The target is a bacterial putative pre-16S rRNA nuclease.

Target sequence: MKGRVLAVDYGSRRIGLALSDPTGTATEPLPTVERRGDDQAAREVAEVARQRGARTVVVGLPLRLDGTEGPQAQAARRFALRLEQYAGVPVRLWDERLTSVQAERLLVDGGIRRARRRLLRDQLSAALLLRSFLEAQPDP

Starting nanobody, numbered sequentially along its chain: EVQLVESGGGLVQAGGSLRLFCAASGFTVSHEFMAWLRQAPGKRREWVALIIGPDTTYYADSVKDRFTISRDNAKNTVSLQMNSLKPEDTAIYFCARIGYNGGELWGQGTQVTVSS

Structure prediction before any mutation:
């Protein structure tokens, strides 16, 4: 996949963001967006995508471990639809079951206190989500 | 092929400082998720520091404000500055590239021993 990809880790309070370079080989975490409401957050994320030249936006889909959608996944899907209205580029959903588990495991293994884990998880999850998406893209 | 080689370990007295280095070959560290982990005798390996962007770093609570992870993009290395060392910091320290789906690349480790 050519062009920059913006990864979005939707959360009820904060939206995690990470951006690829144009070749899709490197990732850069970006400042989080505070969510006061989905419309406000979607507009801000769309503006980030536009200003950073993203050609694709990927929203994490936090499926349950058995692959079904719970309330968090449904909220992420609704956010992706709203974001698509503002973004002007394709918005894709991407399974984040493995990246979310990996992020939590890293933070717990490092002994990070629960309060700090929430803050750091948003940034780490978005970056891991982006790498997961980029590595899965075929490039025949 | 791809490798990580740690260096800079040694024996140091409590309260002292030490700087570890991790040289990478076969890939560029500048945009990878790089980490330092450690394993004390008889203990599980634990994460101590992570760097995932130019200015984005994270630290385990046990080393916060004492350890600093950094990158030198020109030398393709990752460093760990360890200050105010304590006997409980005694461990083998490993440099790692955090891979997608559990594909971490690990170095062989460097021993740090902090005497009381």
């Amino acid at each position: 996949m050519k062009g920059r990809v913006l990864a979005v880790d939707y959360g009820s309070r904060r939206i995690g963001l990470a951006l690829s370079d144009p070749t899709g080989t490197a990732t850069e975490p970006l400042p989080t967006v505070e969510r006061r409401g989905d419309d406000q957050a979607a507009r801000e994320v769309a503006e980030v995508a536009r200003q950073r030249g993203a050609r694709t936006v990927v929203v994490g889909l936090p499926l349950r471990l058995d692959g079904t959608e719970g309330p968090q996944a449904q909220a992420a899907r609704r956010f992706a639809l709203r974001l698509e209205q503002y973004a002007g580029v394709p918005v894709r959903l991407w399974d984040e079951r493995l990246t979310s588990v990996q992020a939590e495991r890293l933070l717990v293994d490092g002994g990070i206190r629960r309060a700090r884990r929430r803050l750091l998880r948003d940034q780490l999850s978005a970056a891991l989500l982006l790498r997961s998406f980029l590595e899965a893209q075929p490039d025949p | 092929e791809v490798q990580l080689v740690e260096s800079g370990g040694g024996l140091v007295q409590a309260g002292g400082s030490l700087r570890l280095f991790c040289a990478a070959s076969g890939f560029t560290v500048s945009h990878e998720f790089m980490a330092w982990l450690r394993q004390a005798p008889g203990k599980r390996r634990e994460w101590v520091a992570l760097i995932i962007g130019p200015d984005t770093t994270y630290y385990a609570d046990s080393v916060k404000d004492r350890f600093t992870i950094s990158r030198d993009n020109a030398k393709n290395t990752v460093s760990l500055q360890m200050n105010s060392l304590k006997p409980e910091d005694t461990a083998i320290y490993f440099c790692a590239r955090i891979g997608y789906n559990g594909g971490e690349l690990w170095g062989q480790g460097t021993q740090v021993t902090v005497s009381s």

All structures and binding effects here are computed, and only experiments could confirm them.

## Trial 1

We begin with H31G in the nanobody's CDR1 and Y58S in its CDR2, and predicted affinity is lower. Both mutations remove aromatic rings, but neither design can be placed reliably on the target, so contacts cannot tell us why. The start remains the running best.

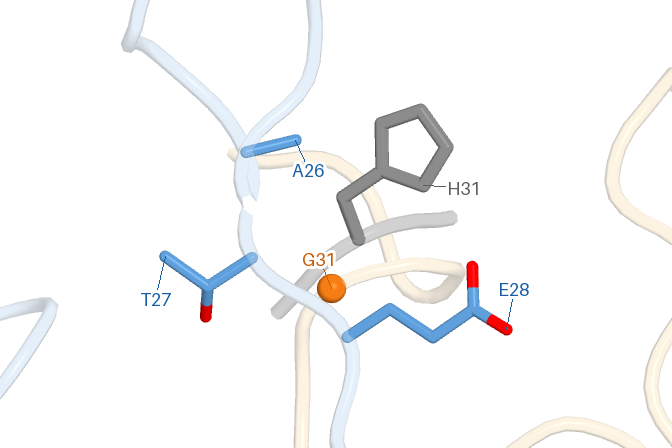
H31G near target A26, T27 and E28, with the old side chain gray, the new residue orange and the target's residues blue. Each close-up shows one of several predicted models, with close polar atoms joined by dashes; the text follows the consensus of the predictions, so the two can differ.

## Trial 2

Pair Y58S with Y100W in CDR3, and the result is inferior by the score. Tryptophan enlarges an already bulky side chain, though we still have no trustworthy complex to interpret. Both mutations are dropped.

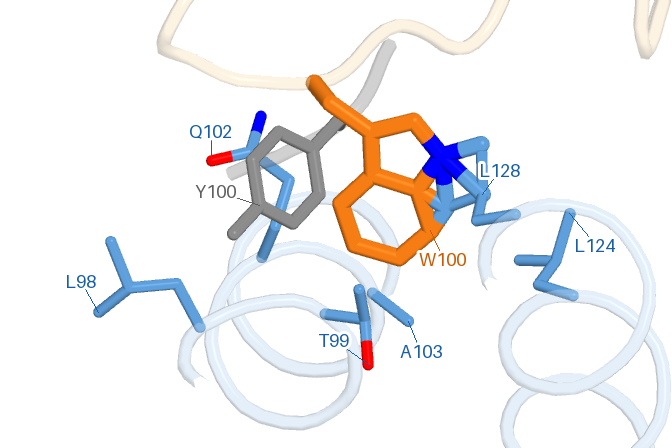
Y100W near target L98, Q102 and L128, with the old binder overlaid on the new pose.

## Trial 3

With Y58H and Y100I, predicted binding is reduced. One tyrosine becomes a smaller polar ring and the other a branched hydrocarbon. Placement stays uncertain, leaving the loss unexplained, and we keep the start.

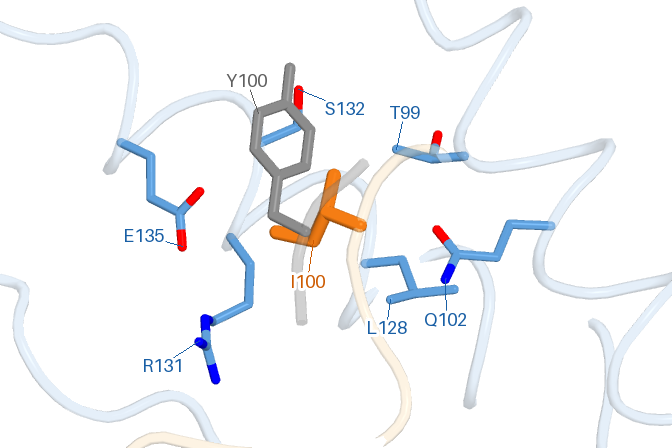
Y100I near target L128, R131 and S132.

## Trial 4

Next come Y59S in CDR2 and Y100V. Predicted affinity is higher, and this becomes the running best.

We now have a credible complex. Binder V100 rests against target helix residues R131 and S132, while binder S59 only grazes target I112 and R116. Smaller side chains may let the nanobody settle, but we cannot divide the credit between them.

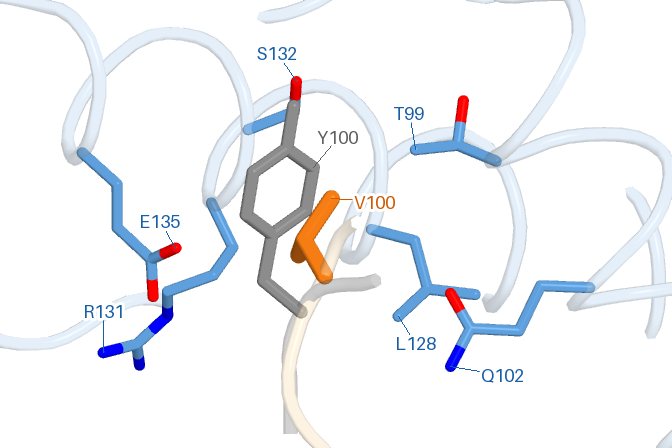
Y100V with target L128, R131, S132 and E135.

## Trial 5

H31L and Y58D together are far inferior by the score, and are discarded. In the running best, binder H31 hydrogen-bonds through its backbone to target R131, and binder Y58 lies against target L120 while hydrogen-bonding to target Q123. The variant has no reliable placement. A charged aspartate probably makes a poor neighbour for leucine, although either mutation could be responsible.

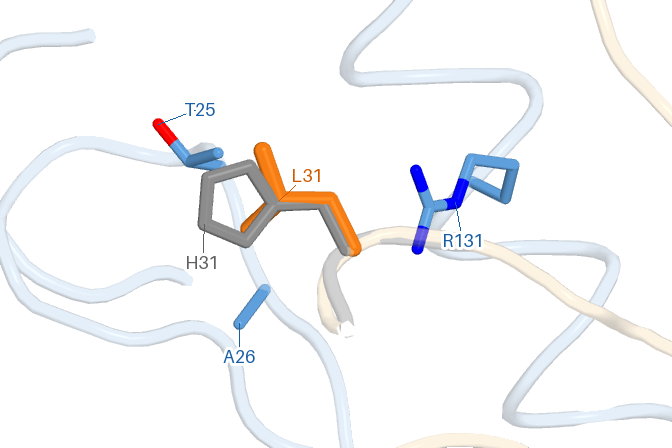
H31L near target T25, A26 and R131, with the variant overlaid on the earlier pose.

## Trial 6

P54V, alone in CDR2, leaves predicted binding about unchanged. Proline only brushes target E28, whereas valine, which has the backbone NH that proline lacks, makes a backbone hydrogen bond to it. Notice that an extra bond need not bring a net gain. We keep proline.

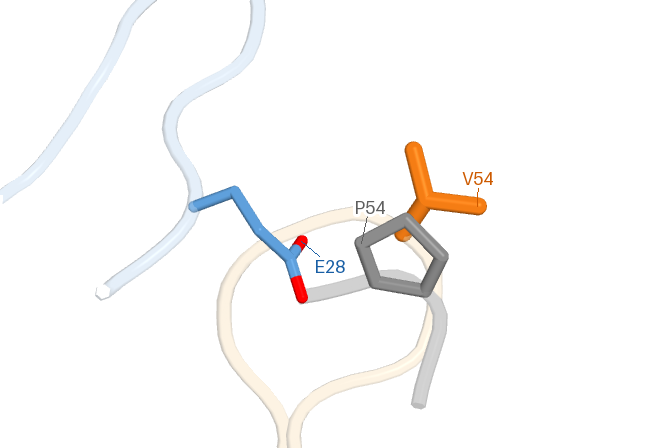
P54V beside target E28.

## Trial 7

Staying in CDR2, we take D55K with Y58H. Predicted binding is improved, and both carry forward.

Binder D55 has no stable contact, but K55 leans on target E28 and forms a backbone hydrogen bond to it. Replacing negative charge with positive beside a glutamate plausibly helps, though no salt bridge appears. Binder H58 preserves the tyrosine's contacts with target L120 and Q123. The pair wins despite binder W47 and L50 losing their packing against target L107 and L124, respectively.

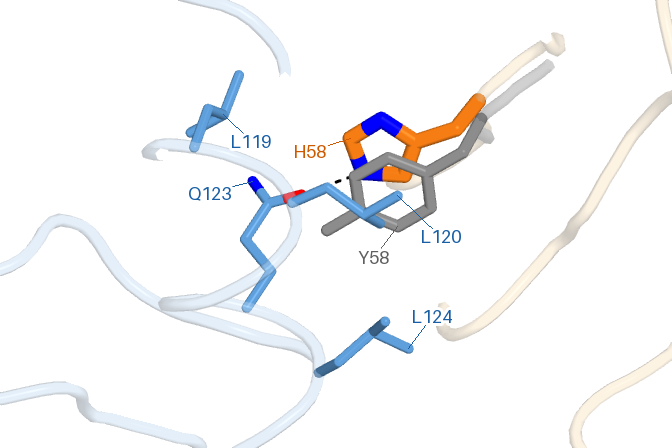
Y58H among target L119, L120, Q123 and L124.

## Trial 8

Combine H31Y with G53N in CDR2, and predicted affinity is much lower. Beforehand, binder H31 contacts target T25 and R131, and binder G53 skims target T27 and E28. Afterwards the complex is too uncertain to read. Perhaps the added bulk does not fit, and neither mutation is kept.

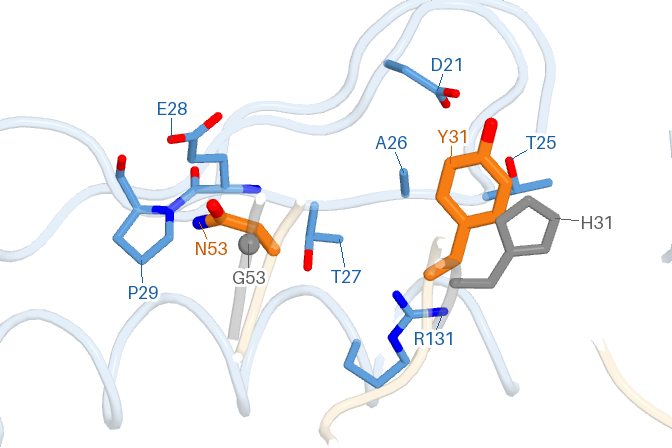
H31Y and G53N near target T25, T27, E28 and R131, with the variant overlaid on the earlier pose.

## Trial 9

The single CDR3 mutation N101R is superior by the score and joins the running best. Both side chains make only glancing contact with target L98, S132 and E135, so contacts do not explain the gain. Longer-range attraction between arginine and that glutamate is one possibility.

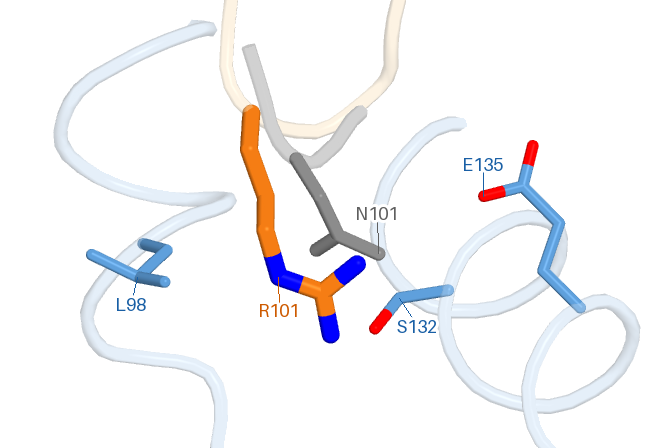
N101R near target L98, S132 and E135.

## Trial 10

For S30Y in CDR1 plus G102S in CDR3, predicted binding is essentially unchanged. The tyrosine turns a light touch on target A26 into real packing, and binder position 102 shifts its faint contact from target Q102 to E135. Binder V100 also gains packing with target T99, and binder R101 a backbone hydrogen bond to target E135. These additions bring no net benefit, so the running best stands.

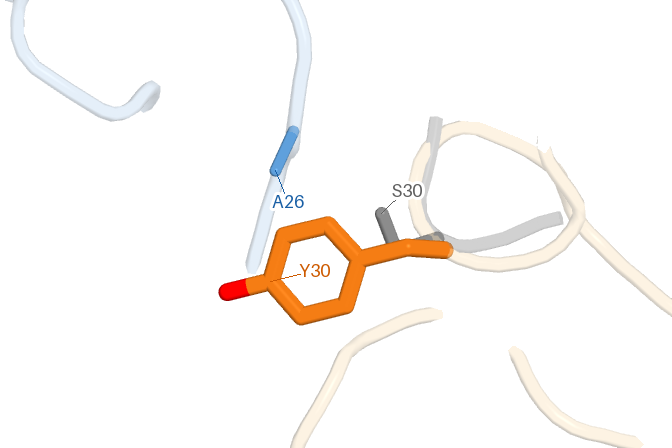
S30Y beside target A26.

## Trial 11

Now S30Y comes with H31G. Predicted affinity is higher, and we keep both.

Binder Y30 covers target T25 and A26, while G31 gives up the histidine's hold on target T25 and its backbone bond to target R131. Binder E32 gains a salt bridge with target R131 and escapes the like charge of target E135. Elsewhere, binder P54 shifts from target E28 to A26, and binder D61 loses a salt bridge to target R113. Glycine may let CDR1 rearrange, though H31G also belongs to the losing pair in trial 1, so context seems to matter.

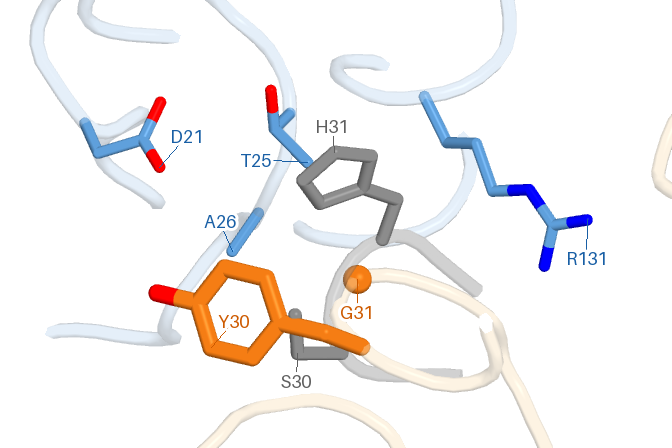
S30Y and H31G with target D21, T25, A26 and R131.

## Trial 12

When P54L accompanies I98Q in CDR3, predicted binding is greatly reduced. Binder L54 keeps the contact with target A26 and adds a backbone bond to target E28, while binder position 98 stays marginal near target Q102 and R131. However, binder I52 loses its packing with target Q123, and binder E104 its salt bridge to target R105. Polar glutamine may unsettle CDR3, or leucine may be too large. Neither is retained.

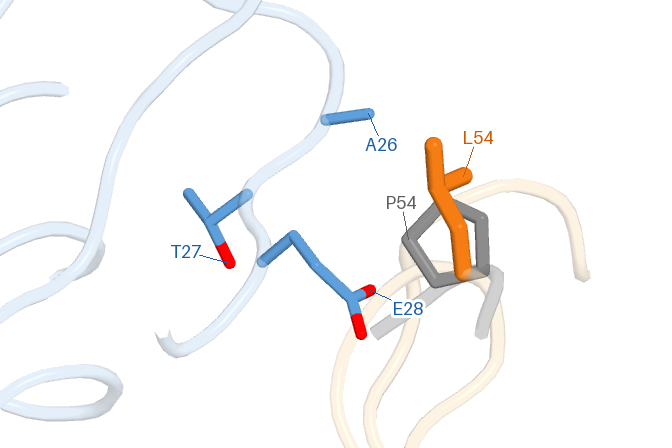
P54L alongside target A26, T27 and E28.

## Trial 13

Here P54V, G102S and G103F arrive together. The variant is superior by the score and becomes the running best.

Where proline rests on target A26, binder V54 instead pairs backbone to backbone with target T27 and also bonds to target E28. In CDR3, neither glycine has a lasting contact, but F103 now meets target L106, a natural hydrophobic partner, and S102 grazes target Q102 and R105. The salt bridges from binder E32 and E104 disappear. Since P54V and G102S appear earlier in neutral trials, phenylalanine is a tempting explanation, but no variant isolates it.

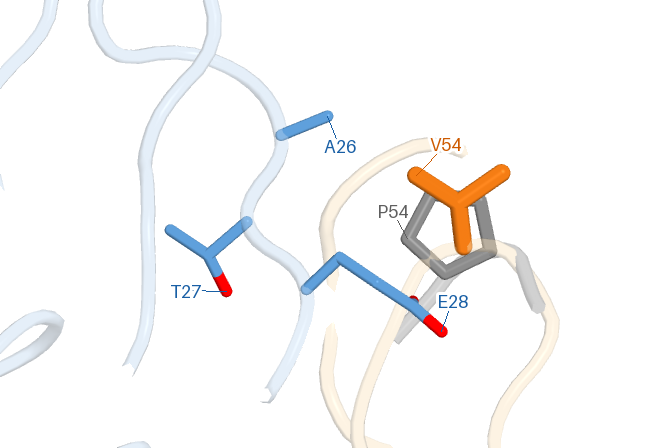
P54V alongside target A26, T27 and E28.

## Trial 14

G31Y with G99D in CDR3 gives much lower predicted affinity, so both glycines stay. The backbone bonds to target R131 and Q102 survive, but binder D99 brings negative charge close to target E135. Binder Y31 reaches target T25 as binder Y30 loses its contacts with target T25 and A26. Repulsion and displacement may outweigh a new salt bridge from binder R44 to target D109 and packing of binder V100 against target T99.

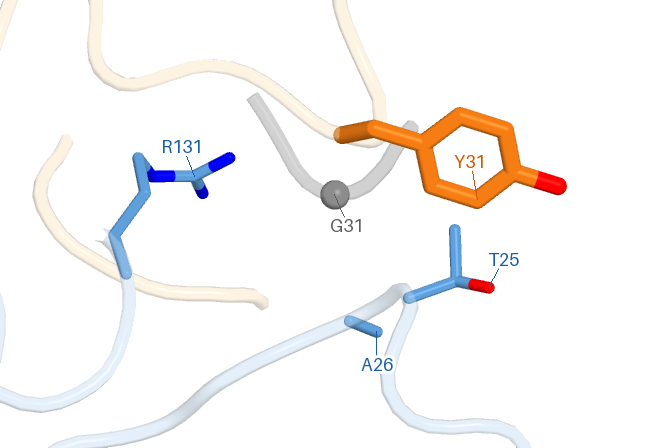
G31Y near target T25, A26 and R131.

## Trial 15

H58L, by itself, is inferior by the score. Leucine still touches target L120 but cannot make histidine's hydrogen bond to target Q123. Binder W47 and I52 also lose their respective packing against those residues, and a backbone bond to target R131 passes from binder G31 to I98. This site seems to favor packing and polarity together, and histidine stays.

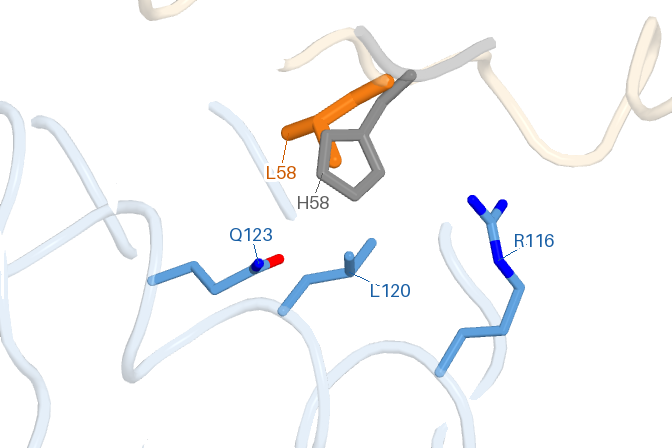
H58L with target R116, L120 and Q123.

## Trial 16

With G53D and R101P, predicted binding is sharply reduced, and the running best is unchanged. Binder D53 presses against target T27, E28 and P29, which glycine merely skims, and binder V54, K55 and T56 all lose their hydrogen bonds to target E28. Crowding and like charge are plausible causes. Binder P101 keeps contact with target L98 and adds packing with target V101 and a backbone bond to target R105, but it replaces the arginine favored in trial 9, so either mutation may contribute.

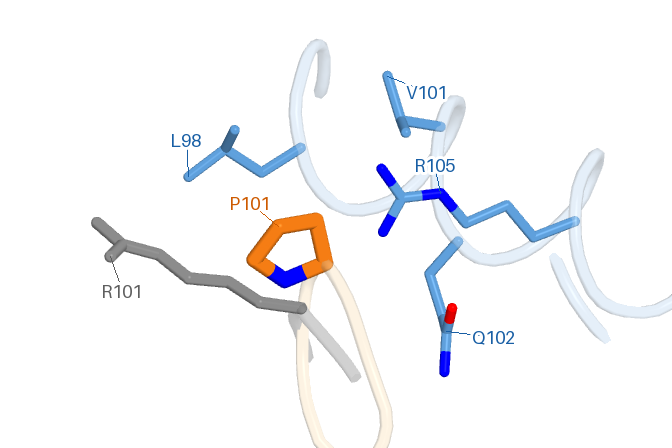
R101P among target L98, V101, Q102 and R105.

## What the predictions favor

The overall best comes from trial 13. It carries S30Y, H31G, P54V, D55K, Y58H, Y59S, Y100V, N101R, G102S and G103F, with a confidently modelled interface and far higher predicted affinity than the start.

Final sequence: EVQLVESGGGLVQAGGSLRLFCAASGFTVYGEFMAWLRQAPGKRREWVALIIGVKTTHSADSVKDRFTISRDNAKNTVSLQMNSLKPEDTAIYFCARIGVRSFELWGQGTQVTVSS

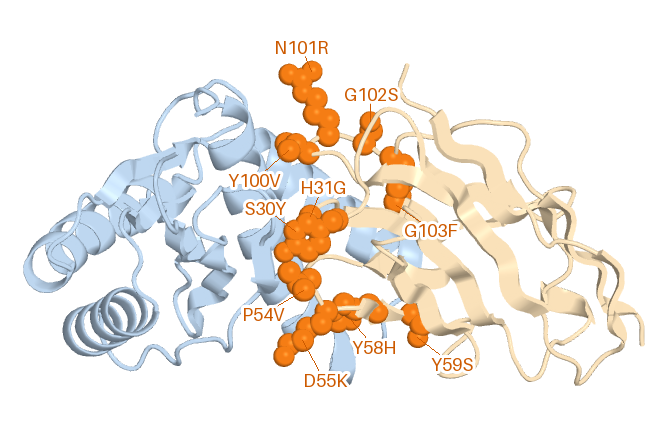
The final complex, with the target pale blue, the binder pale orange and side chains that differ from the start as orange spheres.

Along the target's T27 to P29 strand, the predictions favor hydrogen bonds from binder V54, K55 and T56, with glycine at binder position 53. Beside target T25 and A26, they favor a ring at binder position 30 followed by glycine. Binder position 58 suits a polar ring that can meet both target L120 and Q123.

Against the target's helices, the favored binder has compact, hydrophobic V100, positively charged R101 and aromatic F103. Inherited residues carry much of the interface too: binder F33 against target A127, L128 and R131, binder I52 against target Q123 and L124, framework W47 around target L106 and the following loop, and framework D61 in a salt bridge with target R116.

The predictions disfavor losing the hydrogen bond at binder position 58. More tentatively, because these mutations come in pairs, they argue against acids at binder positions 53, 58 and 99, leucine or tyrosine at 31, added bulk at 53, and glutamine at 98.